The target was a non-specific serine/threonine protein kinase from Suillus fuscotomentosus, possibly a single domain of it.

Target sequence: MDKVPVRVDGRFRLGDILESGSYTVVYRAQNIIKDVAVAVKLEPIAHSSSVQREYNILKHLEGSVGIPCVIWFGRESMYHALVLDLLGPSLHNLFLAHNQKFSLNMVVNIGDQLLSHLEYIHSHNYVHGDIKPQNVVVGLGNLKDTAFIIDSLWSPHFEYLLGCIMSIEVEA

Starting minibinder sequence: RRRRRLLESVILAMVRLLSWALGGRPDVRDMLERIAEAFDGDDEAFDEVRREIDDLFAGEPELAKLLRNLLDFVRAAKRR

Modelled complex:
């Protein structure tokens, strides 16, 4: 049984779990040097391809609004760890907090941002295979009106995989 | 066909978001389908869908703008 580390990279002290998946857990963590909160995604090295792939995709896409910024990636004990900026609530959580209703202006604003983000991602030959309200979050503070797309279900070779699928389908 | 797969991903994402956020409005869902169908048409098909957006959503100008932006995205994707 591999214990979850107390710290990542010596400076990110893990705290509460923010989200759990099949093989990955996302923690709220504190940068003990800068005294700011971050998010840390851990995945056992034995199942490390998902977090490693997410890191590679985020680095490839970095520099665009709506793409989470990578702070650090590396190995900690028996885990790969991806450290990201801490973001705010999901659209799902906001929907519940707003009595299950968004204003039209909010929907349009979020929709416009998502369209731009998806265009950017697809122009770099990636597909986000699971866009849903739980995978769209807003930022914190000054970024509270900025939408971000999160999740580990990225397909880094969409153009290649699509080409293979399309070739098979056309021949059939 | 590559462009169809990319387009389908964006359309599905927008359909899921808009249907969820707006309580599953059939008029919005039908329009999103019309926008997707325009990909297989010519410039006249896109112009027709734009007129439909303007007619059907005249009372909701911000929503109409979002739908027109999506139509423009689909049109640009066809040219790539």
């Amino acid at each position: 049984m591999d214990k979850v580390p107390v710290r990542v990279d010596g400076r990110f002290r893990l705290g509460d779990i923010l989200e759990s998946g099949s093989y990955t857990v996302v923690y709220r963590a504190q940068n003990i040097i800068k005294d700011v909160a971050v998010a840390v995604k851990l995945e056992p090295i034995a199942h490390s391809s998902s977090v490693q792939r997410e890191y590679n995709i985020l680095k490839h896409l970095e520099g665009s609004v709506g793409i989470p910024c990578v702070i650090w990636f590396g190995r900690e004990s028996m885990y790969h760890a991806l450290v990201l900026d801490l973001l705010g609530p999901s659209l799902h959580n906001l929907f519940l907090a707003h009595n299950q209703k968004f204003s039209l202006n909010m929907v349009v604003n979020i929709g416009d941002q998502l369209l731009s983000h998806l265009e950017y991602i697809h122009s770099h030959n990636y597909v986000h295979g699971d866009i849903k309200p739980q995978n769209v979050v807003v930022g914190l503070g000054n970024l509270k009106d900025t939408a971000f797309i999160i999740d580990s279900l990225w397909s880094p070779h969409f153009e290649y995989l699509l080409g293979c699928i399309m070739s098979i389908e056309v021949e059939a | 066909r590559r462009r169809r797969r990319l387009l389908e991903s964006v359309i599905l994402a927008m359909v899921r978001l808009l249907s969820w956020a707006l309580g599953g409005r059939p008029d919005v869902r039908d329009m999103l389908e019309r926008i997707a169908e325009a990909f297989d048409g010519d410039d006249e098909a896109f112009d027709e869908v734009r007129r439909e957006i303007d007619d059907l959503f005249a009372g909701e100008p911000e929503l109409a703008k979002l739908l027109r932006n999506l139509l423009d995205f689909v049109r640009a994707a066809k040219r790539r």

None of these binders was made or assayed, so every structure and binding effect described here is a prediction.

## Design 1: W20L and L70R

The binder replacements W20L and L70R gave a predicted loss against the starting sequence, the first reference (the best design so far). In helix 1, W20 had nestled among the target's L91, H92, F95, F102 and P133, while L70 in helix 4 had touched target L115. The variant could not be placed reliably. A lost aromatic ring or a charge beside a nonpolar residue could each have been responsible.

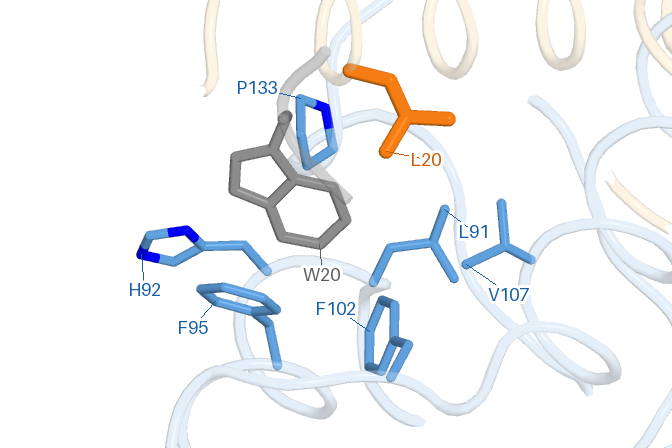
W20L overlaid on the earlier pose, with the old side chain gray, the new one orange and target residues, including F95 and F102, blue. Here and below, any dashes link polar atoms that lie close in one sampled model; the text follows the consensus of the predictions, so the two can differ.

## Design 2: A21P and R80Y

With A21P and R80Y, the binder came out behind in the prediction. A21 had rested against target V107, and R80 had formed a salt bridge with target E119. No dependable pose emerged, but proline may have distorted the end of helix 1, and tyrosine could not supply arginine's charge.

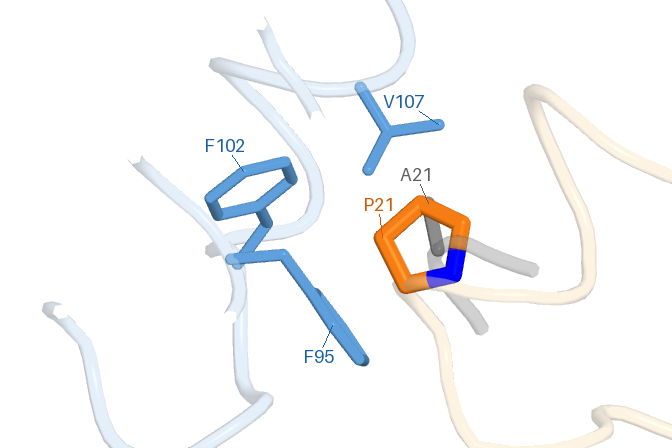
A21P beside the target's F95, F102 and V107.

## Design 3: A76R

The single replacement A76R produced a predicted gain. Alanine at this helix 4 position had made no lasting contact, whereas the long, positively charged arginine reached target E119. The resulting salt bridge probably explained the gain, and A76R entered the reference.

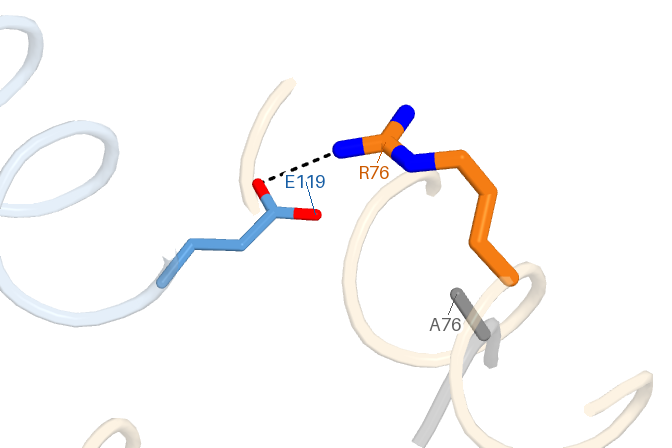
A76R with target E119.

## Design 4: L6F and R29Y

Pairing L6F with R29Y left predicted binding about the same. L6 had touched target H122, and phenylalanine extended to N125 and V127 as well, while position 29 in helix 2 stayed out of contact. Elsewhere, binder R16 paired with target D130 and binder L22 met target L104. These added contacts brought no evident benefit, and the reference stood.

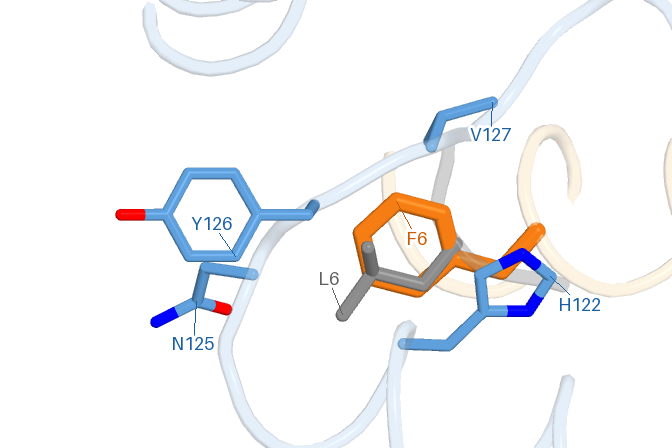
L6F near the target's H122, N125 and V127.

## Design 5: W20F and F73Y

A binder carrying W20F and F73Y was predicted to bind more tightly. The smaller ring at position 20 gave up target L91 but kept H92, F95, F102 and P133, and Y73 lay against target L115 and E119 as F73 had. Binder M14 moved from target G111 to L114 and L115, and binder R16 gained a salt bridge to target D130. Helix 1 may have seated better, though neither replacement could be credited alone. Both were carried forward.

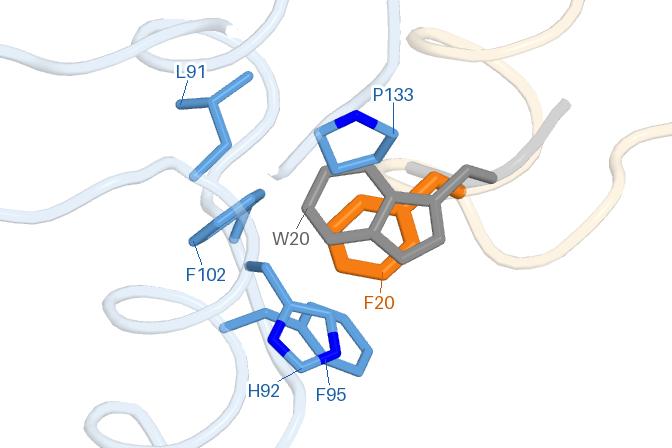
W20F among the target's L91, H92, F95, F102 and P133.

## Design 6: L6S and L63D

L6S and L63D together brought a large predicted loss. L6 had leaned on target H122, and L63 in helix 4 had only grazed target L104 and V108. There was no trustworthy pose to inspect, but aspartate beside those nonpolar residues was a plausible liability, since shielding a charge from water is costly.

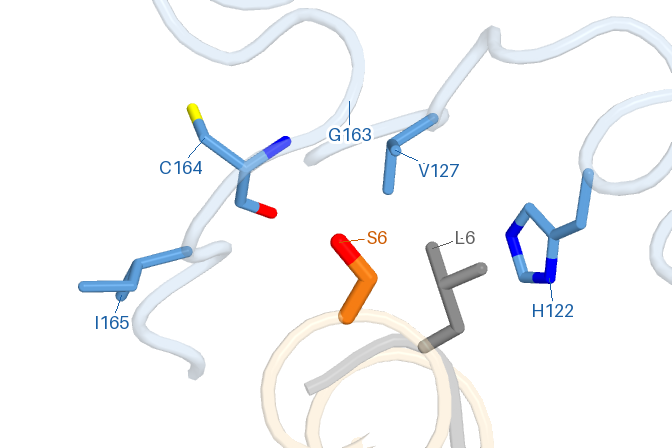
L6S overlaid on the earlier pose, near the target's H122, V127 and I165.

## Design 7: R5D, L17M, F20I and E60A

The combination of R5D, L17M, F20I and E60A came out far behind in the prediction. M17 reached target L91, K132 and P133, but I20 kept only P133, losing H92, F95 and F102. In the binder's loops, D5 let go of target I165 and A60 scarcely reached target L104. The binder also shifted, losing the hydrogen bond from its R2 to target N125. Removing the ring at position 20 was one likely cause among several.

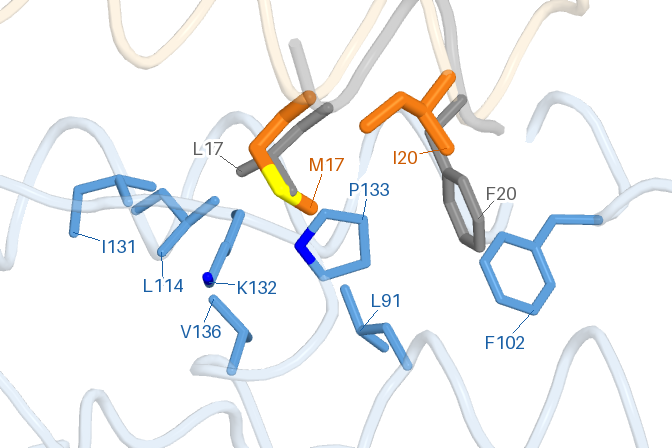
L17M and F20I with the target's L91, F102, K132 and P133.

## Design 8: L12F and F20Y

L12F with F20Y was expected to make a weaker binder. F12 found a new contact with target M166, and Y20 formed a hydrogen bond to target H92 while losing F102. Perhaps the hydroxyl suited this largely nonpolar patch poorly, but the contacts did not clearly explain the result.

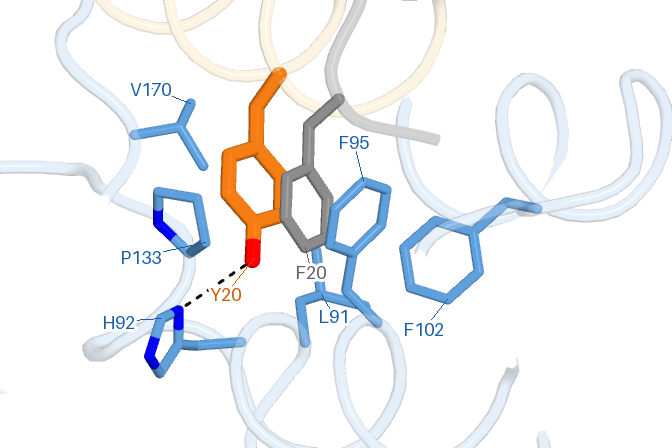
F20Y beside the target's H92, F95, F102 and P133.

## Design 9: L66M and L70F

After the helix 4 replacements L66M and L70F, the design was predicted to bind far more weakly. M66 kept target V108 and D112 but lost G111, and F70 remained on target L115. The binder moved, and its R2 and R16 lost their polar links to target N125, D130 and I131. The longer or bulkier side chains may have fitted this surface less well than the leucines.

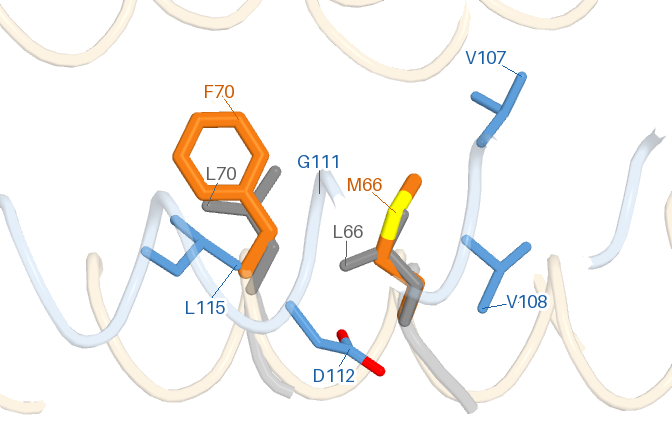
L66M and L70F facing the target's V108, G111, D112 and L115.

## Design 10: M14A and Y73K

Introducing M14A and Y73K led to a large predicted loss. M14 had lain against target L114 and L115, and Y73 against target L115 and E119. Although lysine might in principle have paired with E119, no reliable complex was obtained. Both replacements removed bulk around L115, which may have undermined the hold of both helices.

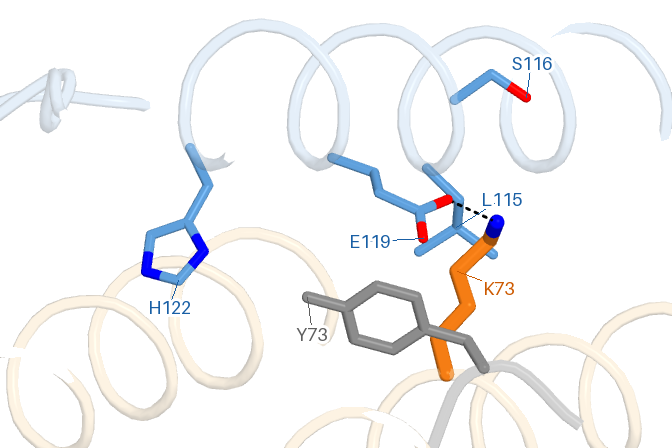
Y73K near the target's L115, E119 and H122.

## Design 11: L63W

On its own, L63W put the binder far behind in the prediction. Leucine had only brushed target L104 and V108, whereas tryptophan pressed against both and against V107. However, the binder shifted, its M14 left target L114 and L115 for G111, and its R2 lost the bond to target N125. The large ring apparently won local contact at the expense of the wider fit.

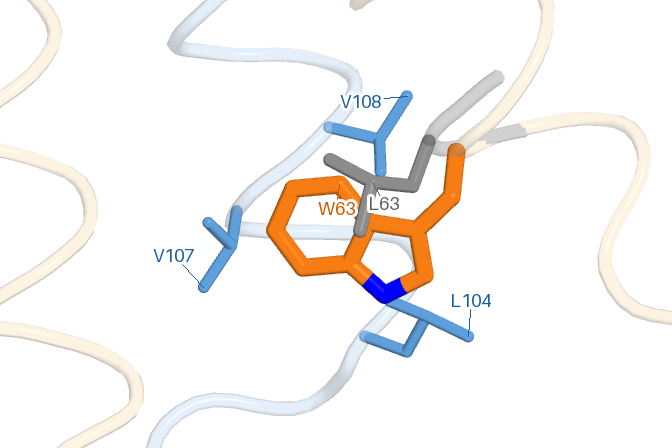
L63W against the target's L104, V107 and V108.

## Design 12: F20R and L66R

The design with F20R and L66R was expected to be a much weaker binder. F20 had occupied the patch around target F95 and F102, and L66 had covered target V108, G111 and D112. The variant found no convincing placement, plausibly because charged groups now stood at largely nonpolar contact sites.

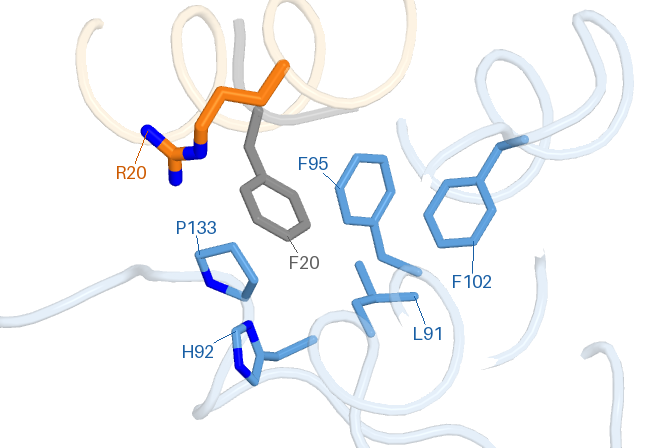
F20R with the target's H92, F95, F102 and P133.

## Design 13: L6A and A45N

Combining L6A and A45N put the design ahead in the prediction. A6 still touched target H122, and position 45 in helix 3 made no stable contact before or after. The binder shifted, and its F20 lost target F102, so the contacts offered no clear reason for the gain. Both replacements joined the reference.

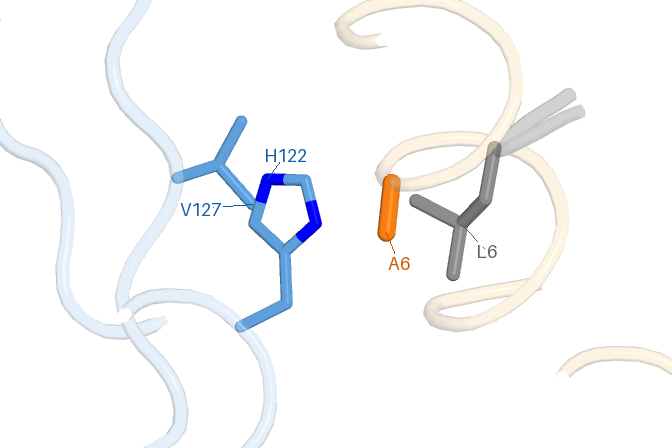
L6A beside the target's H122 and V127.

## Design 14: A6L, F20W, N45A and N69D

The reversions A6L, F20W and N45A, together with N69D, gave a large predicted loss. W20 regained target L91 and F102, L6 touched target V127 instead of H122, and A45 remained out of contact. D69 traded a hydrogen bond to target D112 for a like charge close to it. Binder M14 also lost target L114 and L115, as in design 11, but no single cause could be isolated.

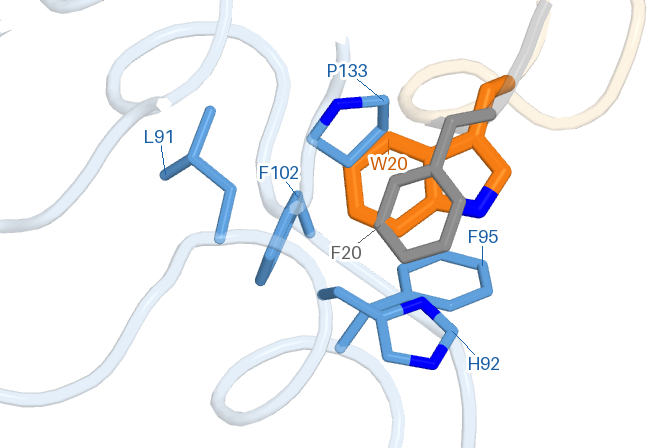
F20W amid the target's L91, H92, F95, F102 and P133.

## Design 15: G24S

G24S made no appreciable difference to predicted binding. Neither glycine nor serine at this loop position held any steady contact with the target, which probably explained the indifference. The reference kept its glycine.

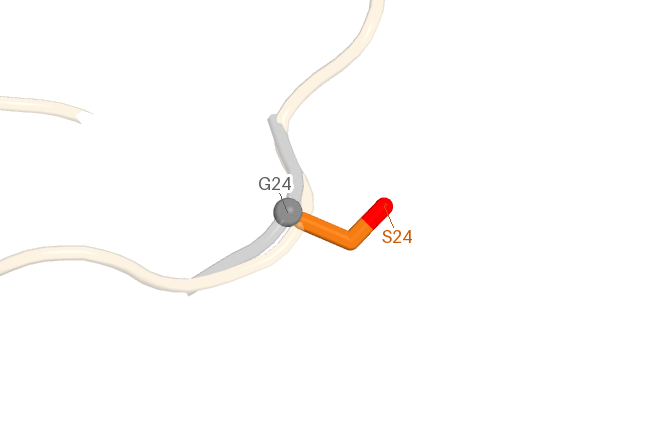
G24S, with no target residue near enough to be drawn.

## Design 16: L17Y

With L17Y, the binder came out about level in the prediction. Leucine had touched target I110; tyrosine added L91, V107, G111 and L114, plus a hydrogen bond to the V107 backbone. Binder L22, meanwhile, lost target L104. That loss or the cost of burying a hydroxyl may have offset the new contacts, and L17Y was not kept.

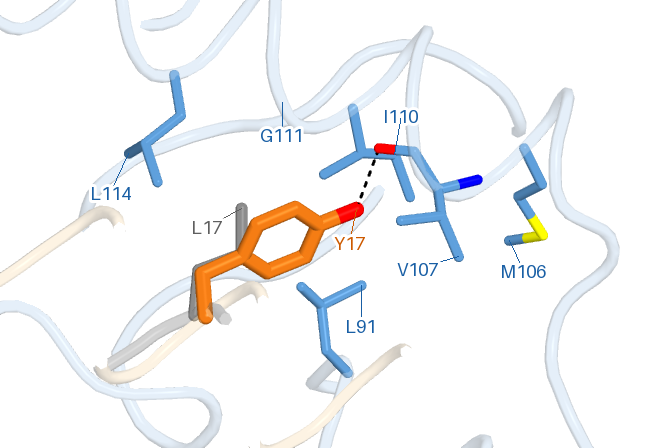
L17Y among the target's L91, V107, I110 and L114.

## Design 17: L7I, V10E, A21G and N69D

Together, L7I, V10E, A21G and N69D yielded a predicted gain. V10 had touched only target L118. Glutamate also reached H122, V127, H128 and I131, forming hydrogen bonds to H122 and the backbone of H128 and G129, partners that probably helped accommodate its charge. I7 gained contact with target H122, and G21 exchanged alanine's contacts with target F102 and V107 for a backbone-to-backbone hydrogen bond with F102.

The binder shifted, its R16 lost its links to target D130 and I131, and D69 again sat near the like-charged target D112. The new hydrogen bonds may have outweighed these costs, although no replacement was tested alone. All four passed into the reference.

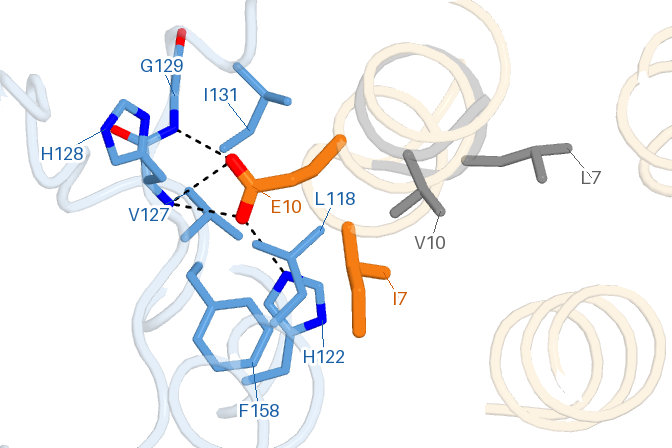
V10E and L7I, with the old binder overlaid on the new pose, near the target's L118, H122, H128 and G129.

## Design 18: R3L and M14K

A variant bearing R3L and M14K was predicted to bind much more weakly. R3, in a loop, had made no lasting contact, whereas M14 had sat against target L114, L115 and L118. No credible pose was found, but lysine's charge among those leucines seemed the likelier cause.

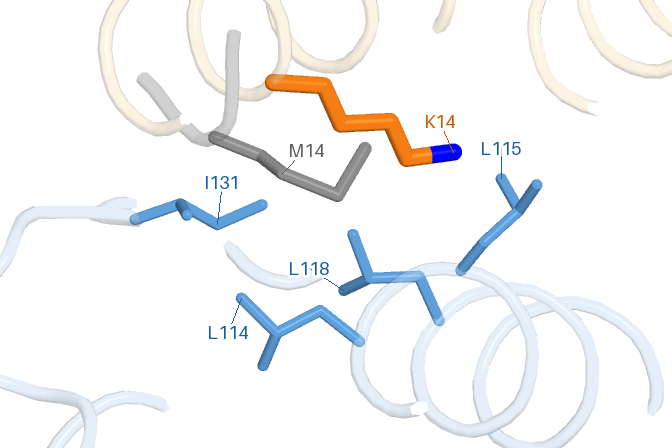
M14K facing the target's L114, L115, L118 and I131.

## What the predictions favored

Design 17 was the best overall and came out far ahead of the start in the prediction. It carried L6A, L7I, V10E, W20F, A21G, A45N, N69D, F73Y and A76R.

Final sequence: RRRRRAIESEILAMVRLLSFGLGGRPDVRDMLERIAEAFDGDDENFDEVRREIDDLFAGEPELAKLLRDLLDYVRRAKRR

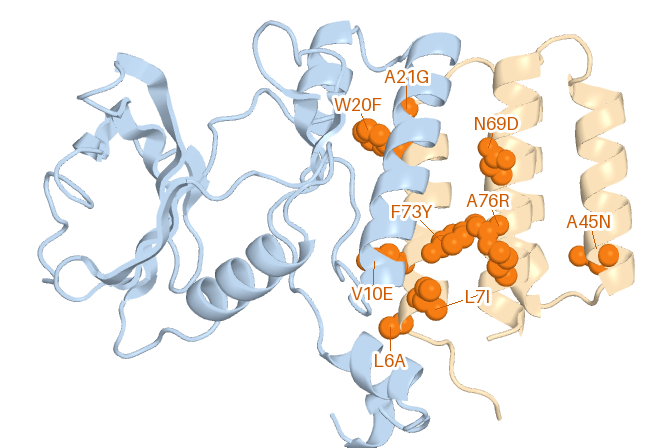
The whole final complex, with the target pale blue, the binder pale orange and side chains that differ from the start as orange spheres.

The predictions favored a nonpolar face built from binder helices 1 and 4. M14 and L70 met the target's leucines around L115, while L17, L18, L22, L63 and L66 covered the surface around target L91, L104, V107, V108 and G111. At binder position 20, facing target F95 and P133, designs with phenylalanine fared best, although every alternative was compared alongside other replacements.

Around that core, the favored polar side chains had specific partners: arginine at binder position 76 for target E119, glutamate at 10 for target H122 and the backbone of H128 and G129, and tyrosine at 73 for target H122. Only A76R showed a predicted gain in isolation. Alanine at 6 and glycine at 21 belonged to favored combinations, while D69 may merely have been tolerated.

The predictions disfavored designs that put charges at binder positions 14, 20, 63, 66 or 70, proline at 21, or extra bulk in place of the helix 4 leucines. Added contacts alone were a poor guide to predicted binding, particularly when a larger side chain displaced the rest of the interface.